User: What is the target, and where does the binder sit?

Expert: The target is a bacterial protein with a uracil-DNA glycosylase-like domain. The site combines a strand, neighbouring loops and a helical surface rich in alanine.

User: Here are the sequences.

Target: MQIRGFPPIAAPDAEILILGSMPGIASLEAGQYYAHPRNAFWPIMCALFGACPDLSYPDRVRVLARRKVAVWDVLQLCQREGSLDAAIRGEVPNDFATFFAAHPNIRHIGLNGGKAAASFRKHAAQHQPASAEAVVLPSTSPAYASLNLEAKCALWRAALMA

Starting minibinder: SSLGLTPKEEKEAEAILAEIVKIADNSKGIADKTLEEIFVKKLLLLKPRQSLFVYRKVMNKYSDSERITGIIHKALLKVLAN

Folding the sequences together gives this model.
């Protein structure tokens, strides 16, 4: 089955870009970034930027944009056989050359977990502006349970502050 | 750098980074908790902004290693709490 990623959350003046590899099943079903109820992304966005889970999704998006935070994924399209990530093939990356040209204020690229980091290195890193620094972040996935929310918030804040 | 390090501070941080990388690359047979303690001790030789420089480089270099990234997470958290 062919899977399509979402358009970015990005105002033209964005300074921080947060990247995953591809939306998960719960996110695809909801049409929203990081929709799984146990994903730490939105609690972390709350702690760092005020985009808290008790706000509607459109309001959270608006808060991120106002805080100059962009959200996207590396892949535009892929083929997924069943529900296993290991069955992903036919990868088509998003157009990062065009994206970075349209968002010249990006200074920090947060890579949400190891899969995002590997995908970015494979498909997008050649377009990374010299003015931007990329950093790999502890995954917000509910499958990554070795760090609690407070720890994830601390590490995300430390990695994205400059 | 984006962390505002002086050239001297960056050179010091890179020396510690090189030691951590050497240890990480030769970490077979070292218990995770022992490796964490080693990383904490080395990061504590640095100012907080220098430790962040090292942390970011380790995360990027070892992005495909849940073991090494997990250990450096715990080490940085201890350093920031100190």
């Amino acid at each position: 089955m062919q899977i399509r990623g979402f358009p970015p959350i990005a105002a033209p003046d964005a300074e921080i870009l947060i990247l995953g590899s591809m939306p998960g099943i719960a996110s695809l079903e909801a049409g929203q970034y990081y929709a799984h109820p146990r994903n730490a992304f939105w609690p972390i966005m709350c702690a760092l930027f005020g985009a808290c889970p008790d706000l509607s999704y459109p309001d959270r998006v608006r808060v991120l944009a106002r805080r100059k935070v962009a959200v996207w994924d590396v892949l535009q399209l892929c083929q997924r056989e069943g529900s296993l990530d290991a069955a992903i093939r036919g990868e088509v990356p998003n157009d990062f050359a065009t994206f970075f040209a349209a968002h010249p204020n990006i200074r920090h690229i947060g890579l949400n977990g190891g899969k995002a980091a590997a995908s970015f290195r494979k498909h997008a890193a050649q377009h990374q502006p010299a003015s931007a620094e990329a950093v790999v972040l502890p995954s917000t996935s509910p499958a990554y349970a070795s760090l609690n929310l407070e720890a994830k918030c601390a590490l995300w804040r430390a990695a994205l502050m400059a | 750098s984006s962390l505002g390090l002086t050239p001297k501070e960056e050179k010091e941080a890179e020396a510690i980074l090189a030691e951590i990388v050497k240890i990480a690359d030769n970490s077979k047979g070292i218990a995770d908790k022992t490796l964490e303690e080693i990383f904490v001790k080395k990061l504590l030789l640095l100012k907080p902004r220098q430790s962040l420089f090292v942390y970011r480089k380790v995360m990027n270099k070892y992005s495909d290693s849940e073991r090494i990234t997990g250990i450096i997470h715990k080490a940085l958290l201890k350093v920031l709490a100190n």

How do they meet?

Expert: Mainly through the binder's third and fourth helices, which lie against the target's strand around V136 and its helix around L155. All structures and binding effects here are computed, not measured.

User: Binder R56, in helix 3, forms a salt bridge with target E133, touches V135 and A159, and hydrogen-bonds to the backbone of A158 and A159. What does R56→P do?

Expert: Predicted affinity is much lower, and no reliable pose emerges. Proline cannot make arginine's polar contacts and probably distorts the helix.

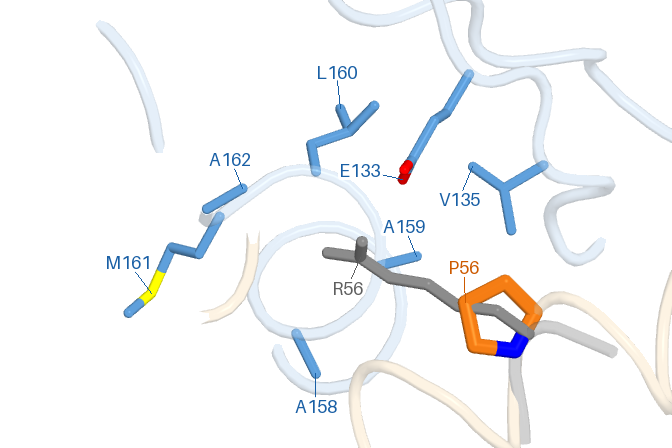
R56→P laid onto the earlier pose near target E133, V135 and A159, with the old side chain gray, the new one orange and target residues blue. Here and below, any dashes link polar atoms that lie close in one sampled model; the text counts only contacts that most of the models share.

User: What about R56→M, replacing that same arginine?

Expert: This variant also has far lower predicted affinity, with no dependable placement. Methionine suits helices, so the starting interface seems to rely on arginine's polar contacts.

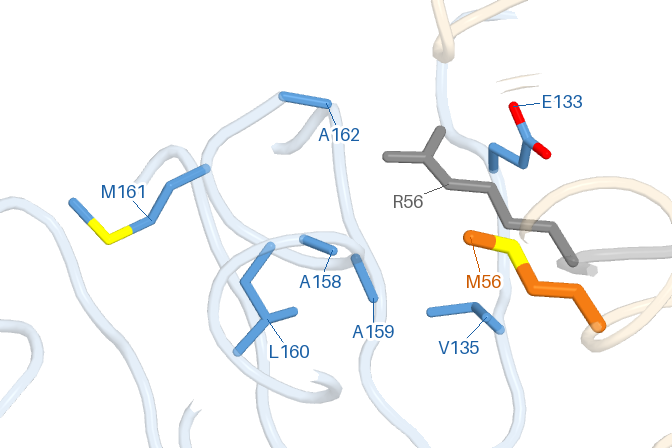
R56→M beside target E133, V135, A158 and A159.

User: And R56→W?

Expert: Again, predicted affinity is much lower and the pose uncertain. Tryptophan cannot pair with the charge of target E133, and its rigid ring may fit poorly.

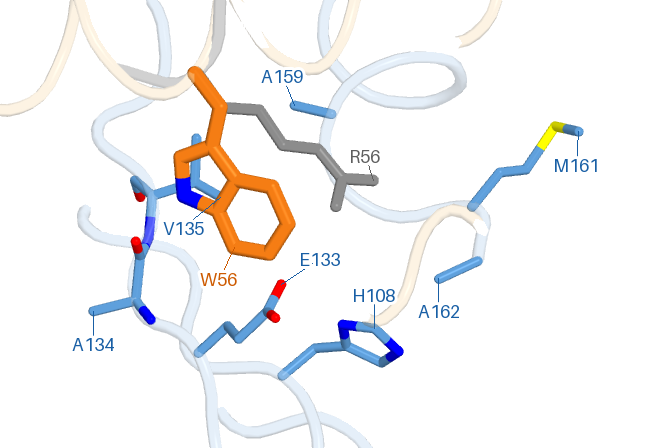
R56→W laid onto the earlier pose, near target E133, V135 and A159.

User: Binder L77, in helix 4, rests against target A151 and L155. How does L77→S fare?

Expert: Far lower predicted affinity follows, without a trustworthy pose. A small polar serine probably cannot cover this nonpolar patch as leucine does.

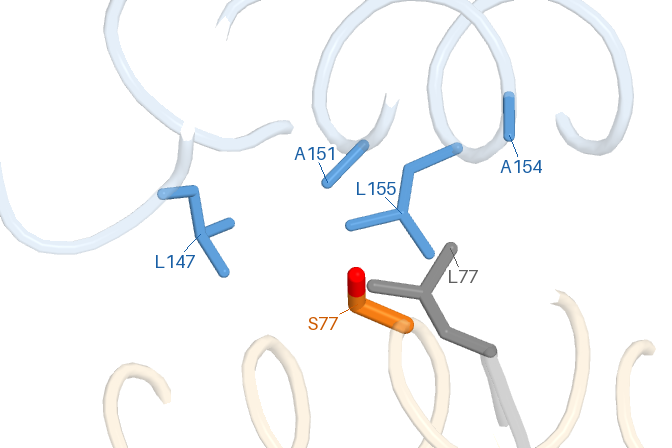
L77→S with target L147, A151, A154 and L155.

User: Binder Y55, in helix 3, also touches target L155. What happens with Y55→F?

Expert: Predicted affinity is lower. The ring still meets L155, and binder H73 gains a hydrogen bond to target Y144. The tyrosine hydroxyl appears useful, though the contacts do not show why.

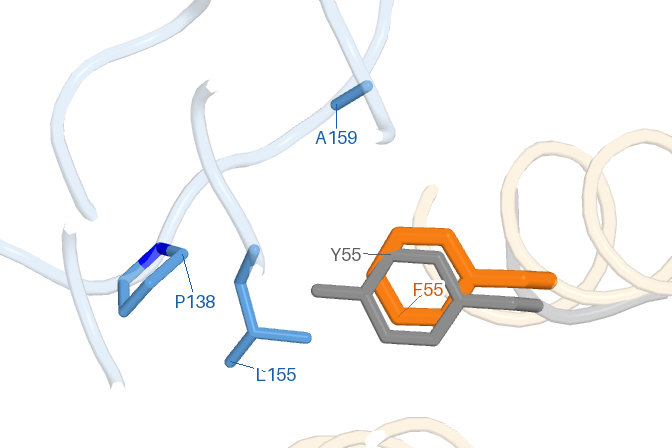
Y55→F near target P138, L155 and A159.

User: In the same helix, binder L52 lies against target A158. What about L52→M?

Expert: The variant comes out lower in predicted affinity. Methionine keeps that contact, but its more flexible chain may fit less snugly than branched leucine.

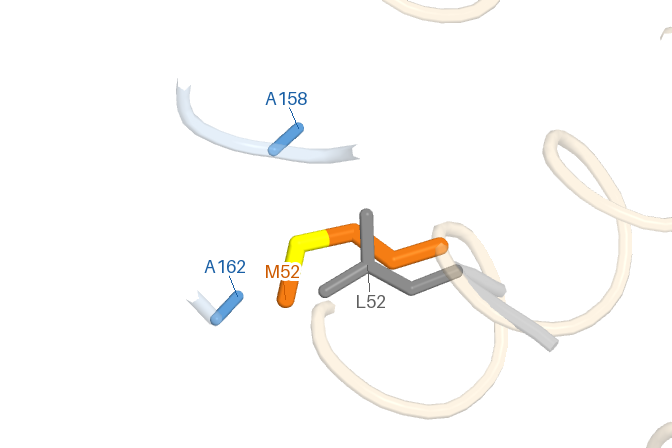
L52→M beside target A158 and A162.

User: Binder L80, in helix 4, only grazes target A158. What does L80→V do?

Expert: Predicted affinity is much lower. Valine makes no lasting target contact, but losing so faint a touch hardly explains the drop. Valine favors helices less than leucine, so the binder's own structure may suffer.

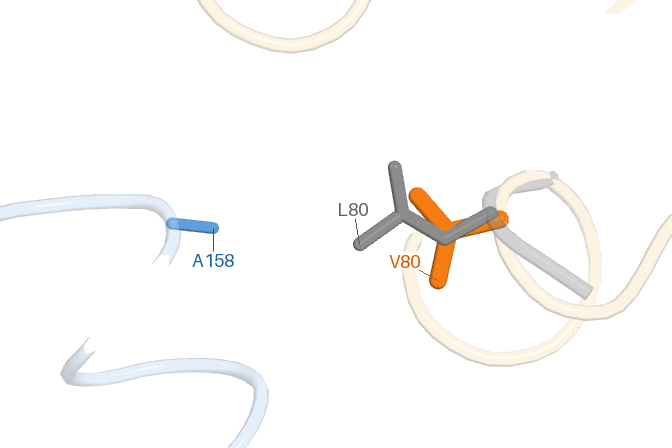
L80→V with target A158.

User: Binder L3 sits in a loop with no consistent target contact. How about L3→F?

Expert: It gives lower predicted affinity, even though phenylalanine reaches target A162. An added contact need not help, and the cost here is unexplained.

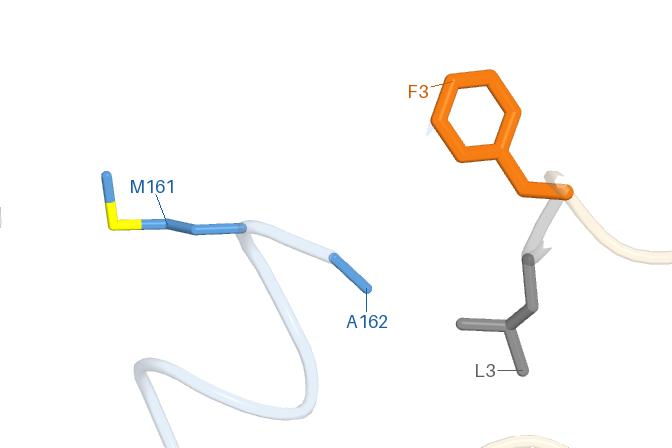
L3→F near target M161 and A162.

User: Back at binder R56, which links target E133 with the backbone of A158 and A159, what does R56→A do?

Expert: Predicted affinity is far lower, and the binder has no convincing pose. Alanine is small and suits helices, which points to lost interactions rather than crowding.

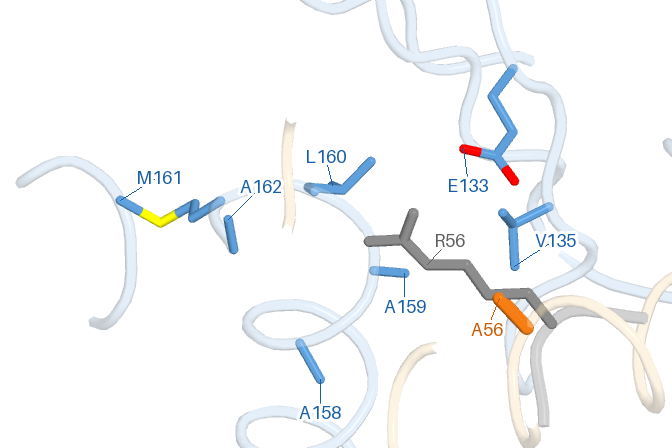
R56→A with target E133, V135, A158 and A159.

User: And Y55→M, replacing the binder's ring against target L155?

Expert: The result is much lower predicted affinity, with no reliable placement. Since phenylalanine costs less, a broad aromatic face probably matters here.

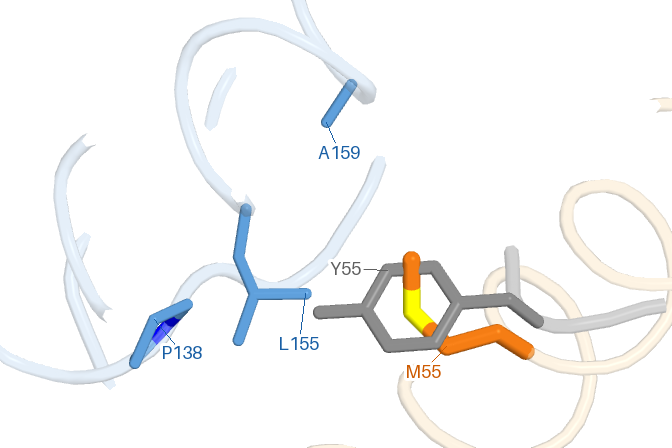
Y55→M beside target P138, L155 and A159.

User: Binder S2, in a loop, hydrogen-bonds to target E133. What about S2→N?

Expert: Predicted affinity is about the same, so the starting sequence remains the best design so far. Asparagine touches target H108 and E133, hydrogen-bonds to the backbone of R107, and bonds to E133 through its own backbone. These contacts may simply compensate for serine's.

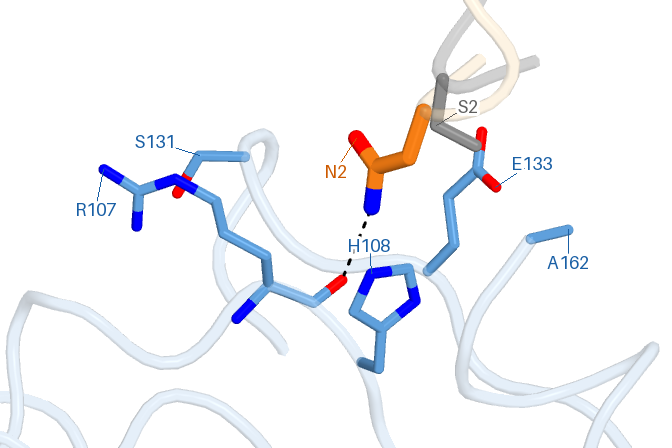
S2→N with target R107, H108 and E133.

User: Next door, binder L3 has no settled target partner. What does L3→P do?

Expert: This substitution leaves predicted affinity lower. Proline finds no partner either, and the hydrogen bond from binder S2 to target E133 disappears, perhaps because proline restricts the loop's shape.

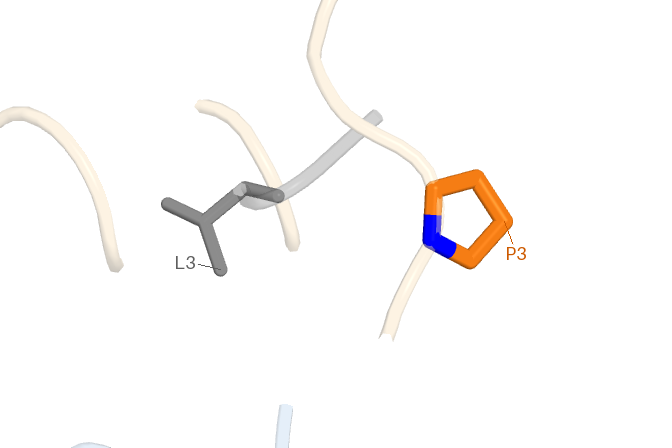
L3→P with the old binder laid onto the new pose and no target residue close enough to draw.

User: Binder G70, in helix 4, just brushes target Y144. How does G70→L fare?

Expert: Predicted affinity is higher, making this the best design so far. Leucine settles against target S146 and L147. It probably covers loop surface that glycine cannot reach, and may also steady the helix.

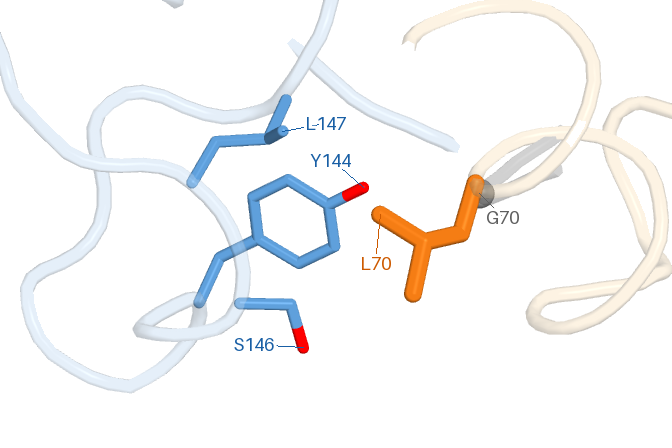
G70→L near target Y144, S146 and L147.

User: With L70 kept, what about H73→S? That histidine, in the binder's helix 4, touches target P138, L147 and L155.

Expert: The variant has higher predicted affinity and becomes the best design so far. Serine touches only L155, while binder M59 gains contact with target L137 and P138. Removing the bulky ring may let helix 3 sit closer to the strand.

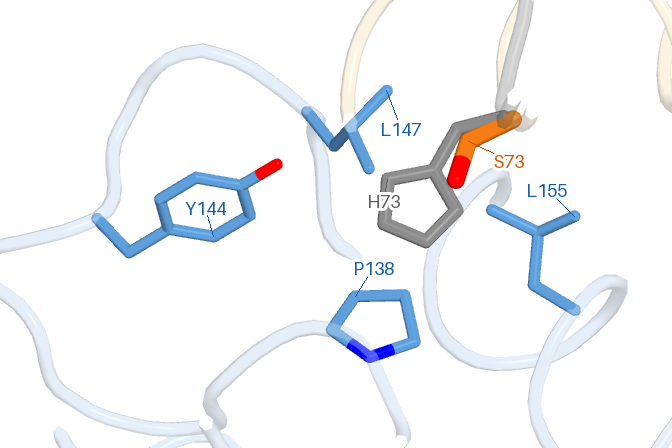
H73→S with target P138, Y144, L147 and L155.

User: With L70 and S73 in place, binder R56 pairs with target E133, touches V135 and A159, and hydrogen-bonds to the backbone of A159. What does R56→M do here?

Expert: Predicted affinity is higher, and the substitution is kept, although it is very costly in the starting design. Methionine contacts only target V135. Binder L3 also loses its packing against target A162, as does binder S73 against target L155, so the contacts alone do not explain the gain. Possibly the new packing by binder L70 and M59 makes arginine's polar bonds dispensable, and methionine avoids the cost of partly burying a charge.

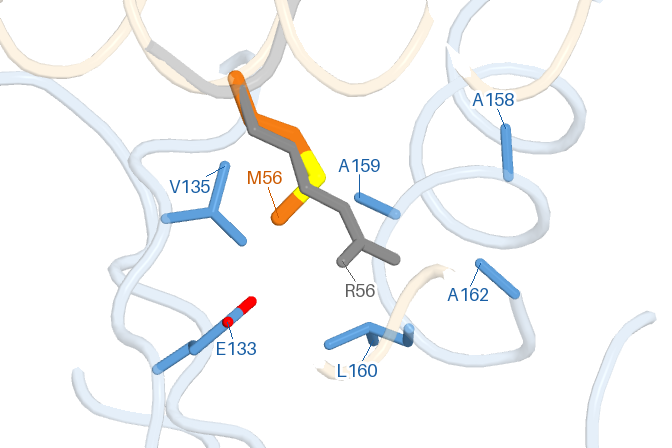
R56→M near target E133, V135, A158 and A159.

User: In that design, binder L3 only skims target A162. What about L3→A?

Expert: Predicted affinity is essentially unchanged, and leucine stays. Alanine makes no persistent target contact, suggesting that this side chain adds little to the interface.

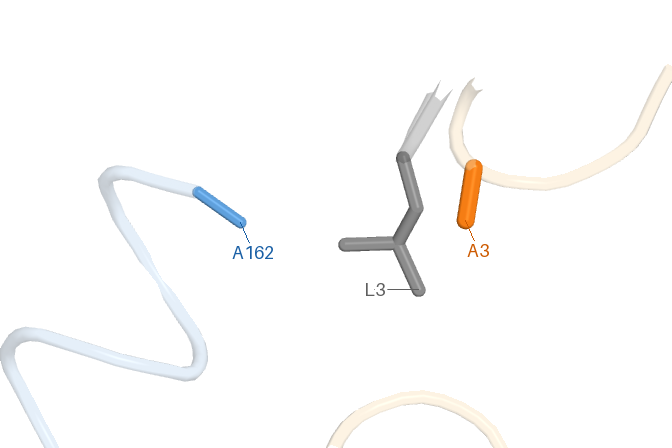
L3→A beside target A162.

User: Which design is best overall?

Expert: The one carrying G70→L, H73→S and R56→M. Its predicted affinity is much higher than the starting design's, and its interface is modelled with confidence.

Final sequence: SSLGLTPKEEKEAEAILAEIVKIADNSKGIADKTLEEIFVKKLLLLKPRQSLFVYMKVMNKYSDSERITLIISKALLKVLAN

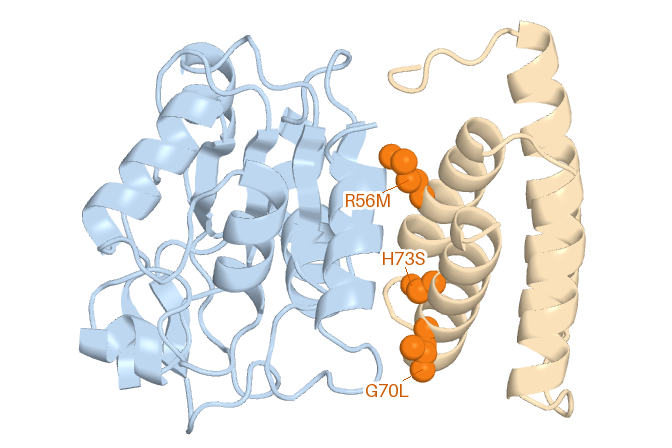
The final complex, with the target pale blue, the binder pale orange and the substituted side chains as orange spheres.

User: What does this target want from a binder?

Expert: The predictions favor broad nonpolar packing alongside hydrogen bonds to the strand. On the target's helix, that means binder L52 against A158, binder Y55 and L76 against L155, and binder L77 against A151 and L155. Along the strand, binder M59 covers target V136 through P138, binder N60 bonds to the backbone of A134 and V136, and nearby binder S63 bonds to target R121. The roles of M59, N60, S63 and L76 rest on modelled contacts alone, since no variant changes them.

Near the target's loop, the predictions favor leucine at binder position 70 and a small serine at 73. With both present, methionine is preferred at 56; with neither, arginine beats every replacement tried. They disfavor proline at 3 or 56, phenylalanine at 3, methionine at 52, serine at 77, valine at 80, and giving up the ring or hydroxyl of Y55.